# Reading a minibinder interface on a bacterial putative restriction endonuclease domain

The binder covers one face of a helix and a neighbouring sheet edge on its target, a bacterial putative restriction endonuclease domain-containing protein. This surface offers exposed backbone and a patch of leucine, tyrosine and valine side chains, bordered by charged residues.

Target sequence: MGIVLEKTGRKMTLEEFLSLPPGPPHIEFEDGEVIEMPPARPGHQKVILRLGSVIDAHARGQRLGEVWPEVGVQVSPARIYVPDLVFLSRERLNLLHPEDGIVYGAPDLVVGILSPYGIRRDRLTKLTAYHRAGVAWYWIVDPEDLTVEEYHHSPEGYVRVAGADAGETFRPGLFPGLEIDLQKLIEEG

Starting binder: SFRPEFALIDDGILVLRFSDGKGKEIIFVVEKDELNEKLERILKQLREFFKDNPDFREFLERFLRFL

Folding the sequences together gives this model.
Amino acid sequence: MGIVLEKTGRKMTLEEFLSLPPGPPHIEFEDGEVIEMPPARPGHQKVILRLGSVIDAHARGQRLGEVWPEVGVQVSPARIYVPDLVFLSRERLNLLHPEDGIVYGAPDLVVGILSPYGIRRDRLTKLTAYHRAGVAWYWIVDPEDLTVEEYHHSPEGYVRVAGADAGETFRPGLFPGLEIDLQKLIEEG
Amino acid sequence: SFRPEFALIDDGILVLRFSDGKGKEIIFVVEKDELNEKLERILKQLREFFKDNPDFREFLERFLRFL
């Protein structure tokens, strides 16, 4: 049983990384370094669960695909990140390899839920990696402000196509007809 | 109201963020070495995306004069 030493900057090859036991704790791989993330705080986990449940119900009801929390995504040959939620359309389901829990290719949607300790550089690094990998839809959720922003991939970057502040209804372009009031989802649920 | 945010990350990737603060936002992800090749396309996209915003058009005109 191995312990991942994210904070020491432990280096290894991709093959060595893929040999590590699956989490928790969540581990990411970035250019030879293992990054260990502590378990998400309960409020963050609640957003994952409830937002994921809403996406799941909608996607299953319309036979669009599947959503998972906490699967890995290989965004480049040397990088594997673990977004908070991943949605794969039916035609991309085979990108997820059940044996290691990693999506080898671009999901249709990646959702990132901000941590109070996250830094801007790490978020920009992930945004560029998702763009290079071809992730069509990227949502950024701020659980403190109860805001959500939806970005759609373009050849040179991302365009914000939808969003909502606290108390507003979020209507994502990825899922026409889906309405999400993040404030009600968290407070009433 | 239109202040671009620029960041250089990793091995020379520029992230250029343009926002009107009112819900319109576009982010460009460009390799530094490719910026000159892509600049004309980026400027064209900015003009199209913000074409109905005179404050942005004024900002862009000043920006272009210094390039």
């Amino acid at each position: 049983m191995g312990i991942v030493l994210e904070k020491t900057g432990r280096k290894m090859t991709l093959e060595e990384f893929l040999s590590l036991p699956p989490g928790p704790p969540h581990i990411e791989f970035e250019d030879g370094e293992v990054i260990e993330m502590p378990p998400a705080r309960p409020g963050h986990q609640k957003v994952i669960l409830r937002l994921g449940s809403v996406i799941d119900a909608h996607a299953r009801g319309q036979r669009l695909g599947e959503v998972w929390p906490e699967v890995g995504v290989q965004v480049s040959p040397a990088r594997i990140y673990v977004p908070d939620l991943v949605f794969l359309s039916r035609e991309r389901l085979n990108l997820l390899h059940p044996e290691d829990g990693i999506v080898y290719g671009a999901p249709d949607l990646v959702v990132g839920i901000l941590s109070p300790y996250g830094i801007r550089r790490d978020r920009l690094t992930k945004l560029t990696a998702y763009h290079r990998a071809g992730v069509a839809w990227y949502w950024i959720v701020d659980p403190e402000d109860l805001t959500v922003e939806e970005y759609h991939h373009s050849p040179e970057g991302y365009v914000r196509v939808a969003g909502a502040d606290a108390g507003e209804t979020f209507r994502p372009g990825l899922f026409p007809g889906l309405e999400i009031d993040l404030q009600k989802l968290i407070e009433e649920g | 109201s239109f202040r671009p945010e620029f960041a250089l990350i990793d091995d020379g990737i520029l992230v250029l963020r343009f926002s009107d603060g009112k819900g319109k936002e576009i982010i460009f992800v460009v390799e530094k070495d490719e910026l000159n090749e892509k600049l004309e396309r980026i400027l064209k996209q900015l003009r199209e995306f913000f074409k109905d915003n005179p404050d942005f058009r004024e900002f862009l005109e000043r920006f272009l004069r210094f390039l």

The binder has 67 residues, so every higher residue number below belongs to the target. Its third strand pairs with the target's backbone at Glu156, Tyr158 and Arg160. All structures and binding outcomes here are computed predictions, untested by experiment. Each mutant is made from, and compared with, the best design so far, which I call the template.

## 1. I26L

With I26L, the binder is predicted to be looser than the template. Position 26, on the third strand, rests against target Val159 with either side chain, so the contacts don't explain the drop. Possibly the β-branched isoleucine supports the strand better.

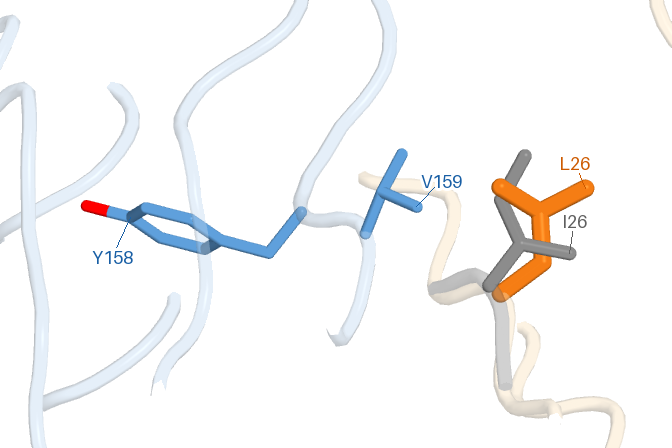
I26L near target Tyr158 and Val159, with the old side chain gray, the new one orange and target residues blue. Each close-up shows one of several predicted models, with close polar atoms joined by dashes; the discussion ignores those that don't recur across predictions.

## 2. I9T

Modelling I9T shows it helping binding, and this mutant becomes the template. On the first strand, Ile9 lies against target Leu124, Thr125 and Thr128, whereas threonine only grazes Leu124 and Thr128. Binder Val15 now reaches Leu124 and Asp11 pairs with target Arg79, although Ile13 leaves Arg132. The smaller side chain may let the sheet settle differently against the helix.

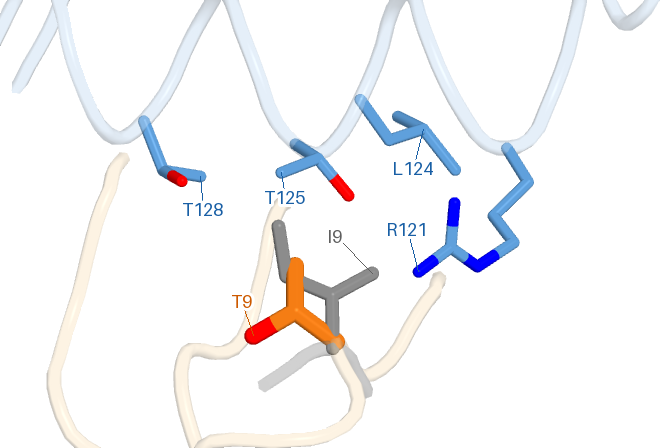
I9T beside target Arg121, Leu124, Thr125 and Thr128.

## 3. V29I+Q45L

V29I+Q45L is predicted to be beneficial, and both changes carry forward. On the third strand, Ile29 keeps valine's contacts with target Thr128, His131 and Gly157 and adds Tyr158. On the binder's first helix, Leu45 trades glutamine's hydrogen bond to Glu156 for packing against it. Extra nonpolar contact plausibly helps, but either change could be responsible.

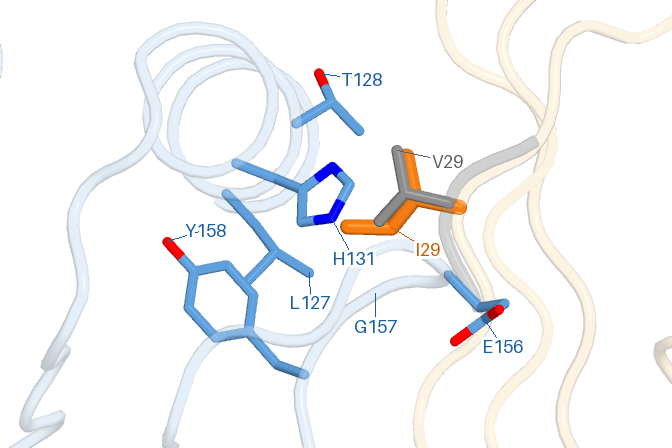
V29I among target Leu127, Thr128, His131 and Glu156 to Tyr158.

## 4. G23A+F49Y

The computed interaction is essentially unaffected by G23A+F49Y, so the template stays. On the third strand, Ala23 loses glycine's backbone hydrogen bond to target Arg160, but binder Lys22 picks one up, perhaps compensating. On the first helix, Tyr49 covers Val159 as phenylalanine does.

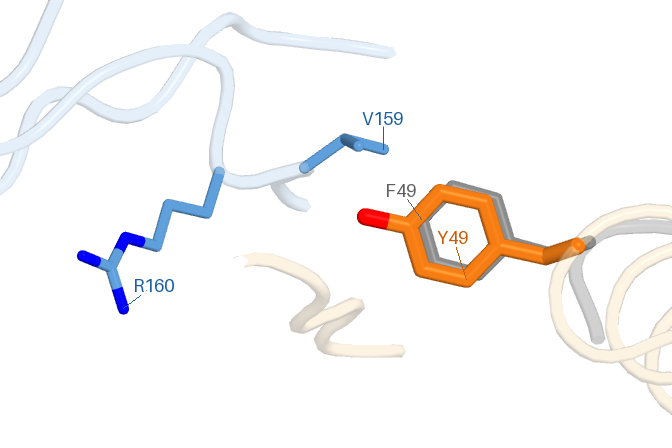
F49Y beside target Val159 and Arg160.

## 5. F28L

For F28L, the prediction is a looser binder than the template. Phe28, on the third strand, leans on target Glu156, which leucine hardly reaches. Packing also disappears between Ala7 and Leu124 and between Ile27 and Tyr158, suggesting that the ring helps seat the wider sheet.

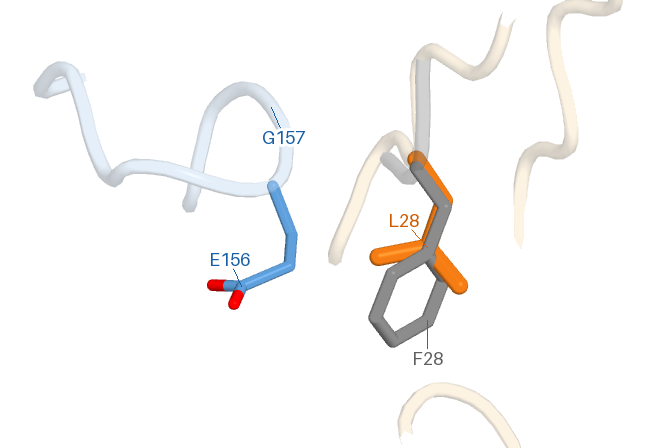
F28L beside target Glu156 and Gly157.

## 6. I26V+F28V

When I26V+F28V is evaluated, it hurts predicted binding. Val26 still meets target Val159, but Val28 only brushes Glu156 and Gly157. Ile27 loses its packing against Tyr158, as does Leu45 against Glu156. Valine generally suits strands, so lost bulk is a likelier cause, consistent with F28L.

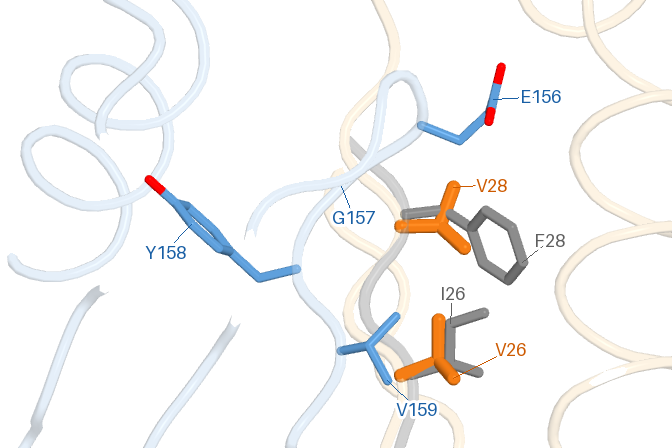
I26V+F28V along target Glu156 to Val159.

## 7. D10Y+V15H

In this binder, D10Y+V15H is expected to be detrimental. The template's loop residue Asp10 forms a salt bridge with target Arg121, while tyrosine finds no lasting partner. On the second strand, His15 keeps Leu124 and adds Leu127 and a hydrogen bond to Thr128. However, Ile27 and Ile29 stop packing against Tyr158, and Gly23 loses its bond to Arg160. Local gains may come at the third strand's expense.

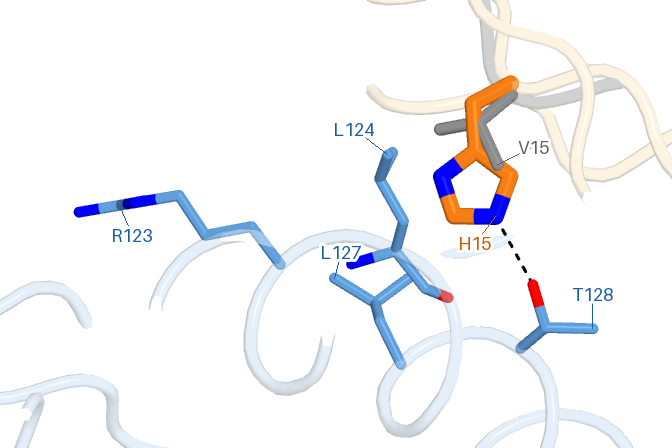
V15H facing target Arg123, Leu124, Leu127 and Thr128.

## 8. R3E

The modelled interaction is about the same with R3E, which is not kept. Neither side chain at this first-strand position steadily contacts the target, which probably explains why reversing the charge matters so little.

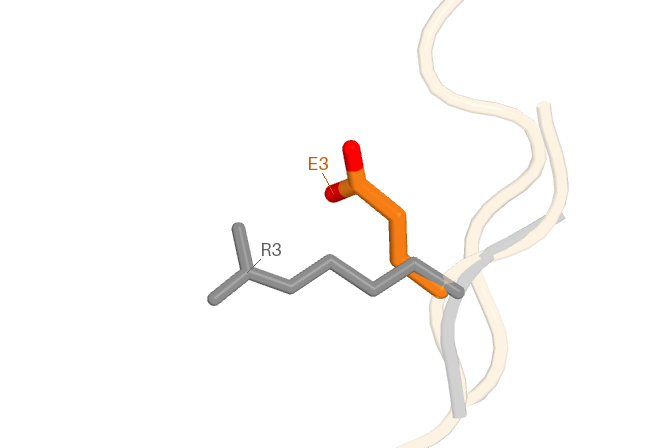
R3E, with no target residue close enough to draw.

## 9. R17T

With R17T, predicted binding is on par with the template, which stays. Position 17, on the second strand, has no persistent target partner as either arginine or threonine here, so shortening it gives up little.

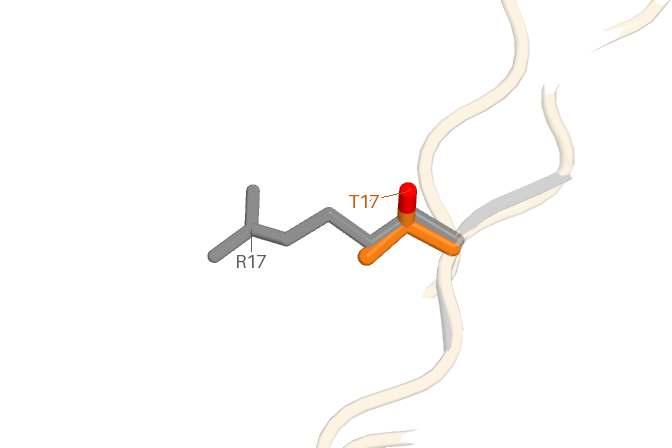
R17T, with no target residue within drawing range.

## 10. E31D+R41K

In the model, E31D+R41K neither helps nor hurts binding, and neither change is retained. On the third strand, the shorter Asp31 loses glutamate's salt bridge to target Arg132, and elsewhere Thr9 slips off Leu124. On the first helix, Lys41 preserves the bridge to Glu156 and adds packing. Either the losses are cheap or lysine offsets them.

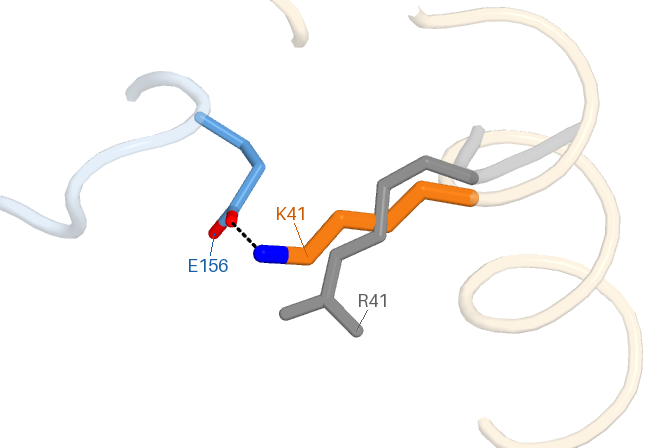
R41K beside target Glu156.

## 11. I13E+I27A

I13E+I27A is predicted to be severely detrimental. Ile27, in the middle of the third strand, nestles among target Leu127, Tyr151 and Tyr158, while alanine retains only the backbone hydrogen bond to Tyr158. On the second strand, Glu13 exchanges packing against Thr128 for a salt bridge to Arg132. Emptying a hydrophobic cluster is a likely cause, though the two changes are not tested separately.

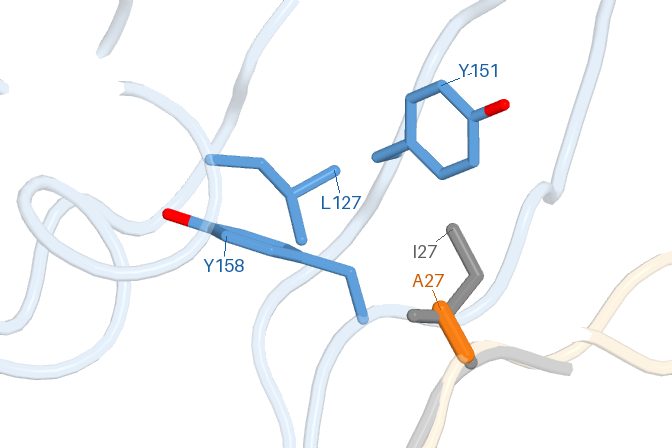
I27A among target Leu127, Tyr151 and Tyr158.

## 12. A7D+G21D

The predicted interaction benefits from A7D+G21D, making this the new template. On the first strand, Asp7 keeps alanine's contact with target Leu124 and adds a salt bridge to Arg120. Binder Arg17 now hydrogen-bonds to the backbone of Arg123, despite their like charges, while Asp10 loses Arg121. Loop position 21 stays off the target. The new bridge is an appealing explanation, but Asp21 could contribute indirectly.

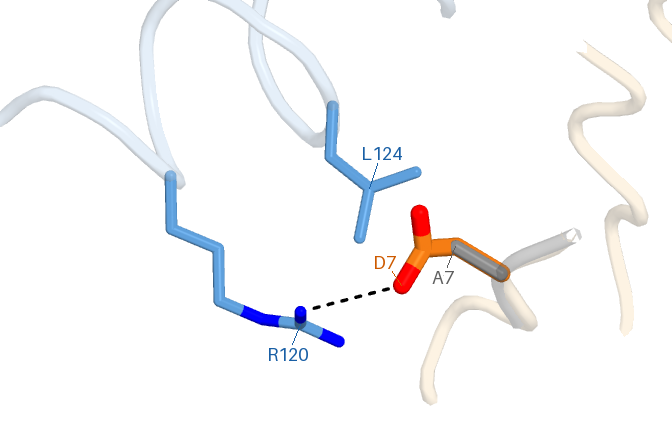
A7D beside target Arg120 and Leu124.

## 13. D33S+L67V

For D33S+L67V, the expected binding matches the template's, so the template is unchanged. Position 33 is on the first helix and position 67 ends the chain. Neither engages the target before or after.

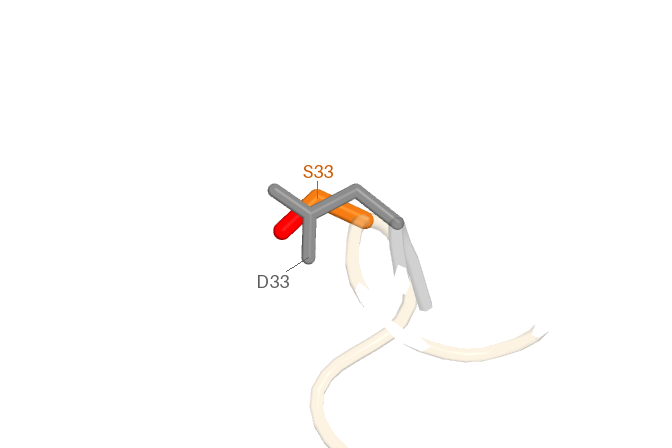
D33S, with no target residue near enough to show.

## 14. I42Q+F49V

On evaluation, I42Q+F49V hurts computed binding badly. Both positions are on the first helix. Val49 loses phenylalanine's contact with target Val159, while Gln42 just skims Glu156, where isoleucine makes no steady contact. Uncovering Val159 may be costly, and a polar residue at 42 might also disturb the binder's own packing.

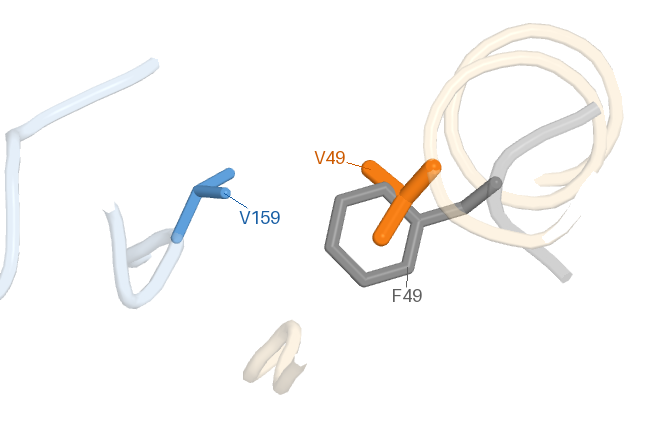
F49V near target Val159.

## 15. D11K+E25R

Applied to the template, D11K+E25R is predicted to be harmful to binding. On the third strand, Arg25 turns glutamate's like-charge encounter with target Glu149 into a salt bridge, but gives up the bridge to Arg160. Loop residue Lys11 puts a positive charge near target Arg79. Binder Arg17 also loses its bond to Arg123 and sits close to Arg120. Relieving one repulsion apparently does not repay these costs.

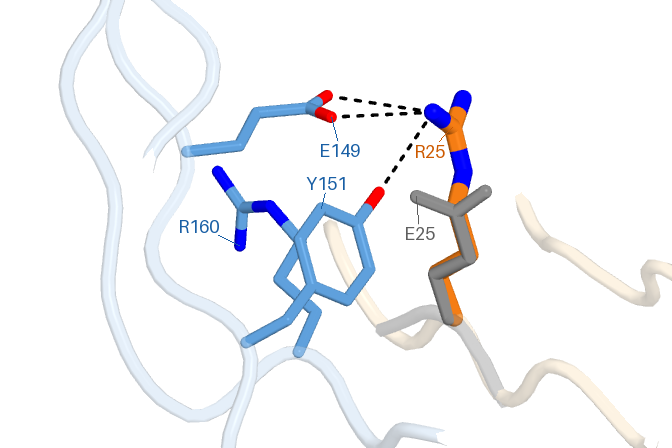
E25R among target Glu149, Tyr151 and Arg160.

## What this target wants

The best design is mutant 12, which carries A7D+I9T+G21D+V29I+Q45L. It is predicted to bind far better than the starting binder, with a confidently modelled interface.

Final binder: SFRPEFDLTDDGILVLRFSDDKGKEIIFIVEKDELNEKLERILKLLREFFKDNPDFREFLERFLRFL

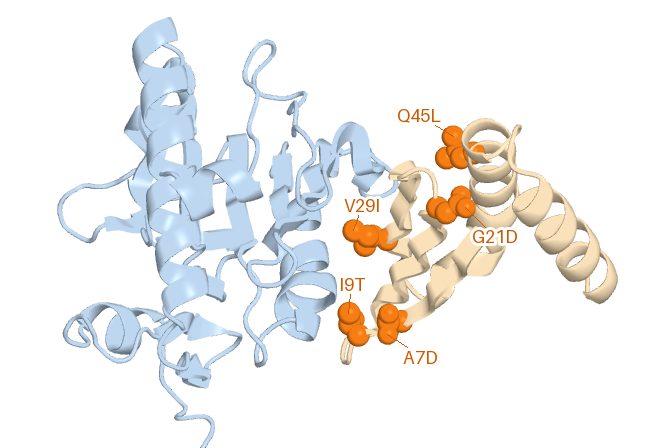
The final complex, with the target pale blue, the binder pale orange and side chains that differ from the start as orange spheres.

The predictions favor a strand whose backbone pairs with target Arg160, Tyr158 and Glu156 through binder positions 25, 27 and 29. Its preferred side chains are mostly large and hydrophobic: isoleucine at 26 against Val159, isoleucine at 27 and 29 between the target's helix and sheet, and phenylalanine at 28 against Glu156. Glu25 adds polar contacts with Tyr151 and Arg160. From the binder's helix, the favored designs offer an aromatic ring at 49 to Val159, and leucine at 45 and a positive charge at 41 to Glu156.

Facing the target's helix, the predictions favor compact residues: aspartate at 7 near Arg120, with threonine at 9 and valine at 15 on Leu124. Ile13 covers Thr128. Positions 3, 33 and 67 appear tolerant.

The models argue against leucine at 26 or 28. With less certainty, because the changes come in pairs, they also discourage shrinking 27 or 49, placing histidine at 15 or tyrosine at 10, making 13 or 42 polar, and putting positive charges at 11 and 25, beside the target's arginines.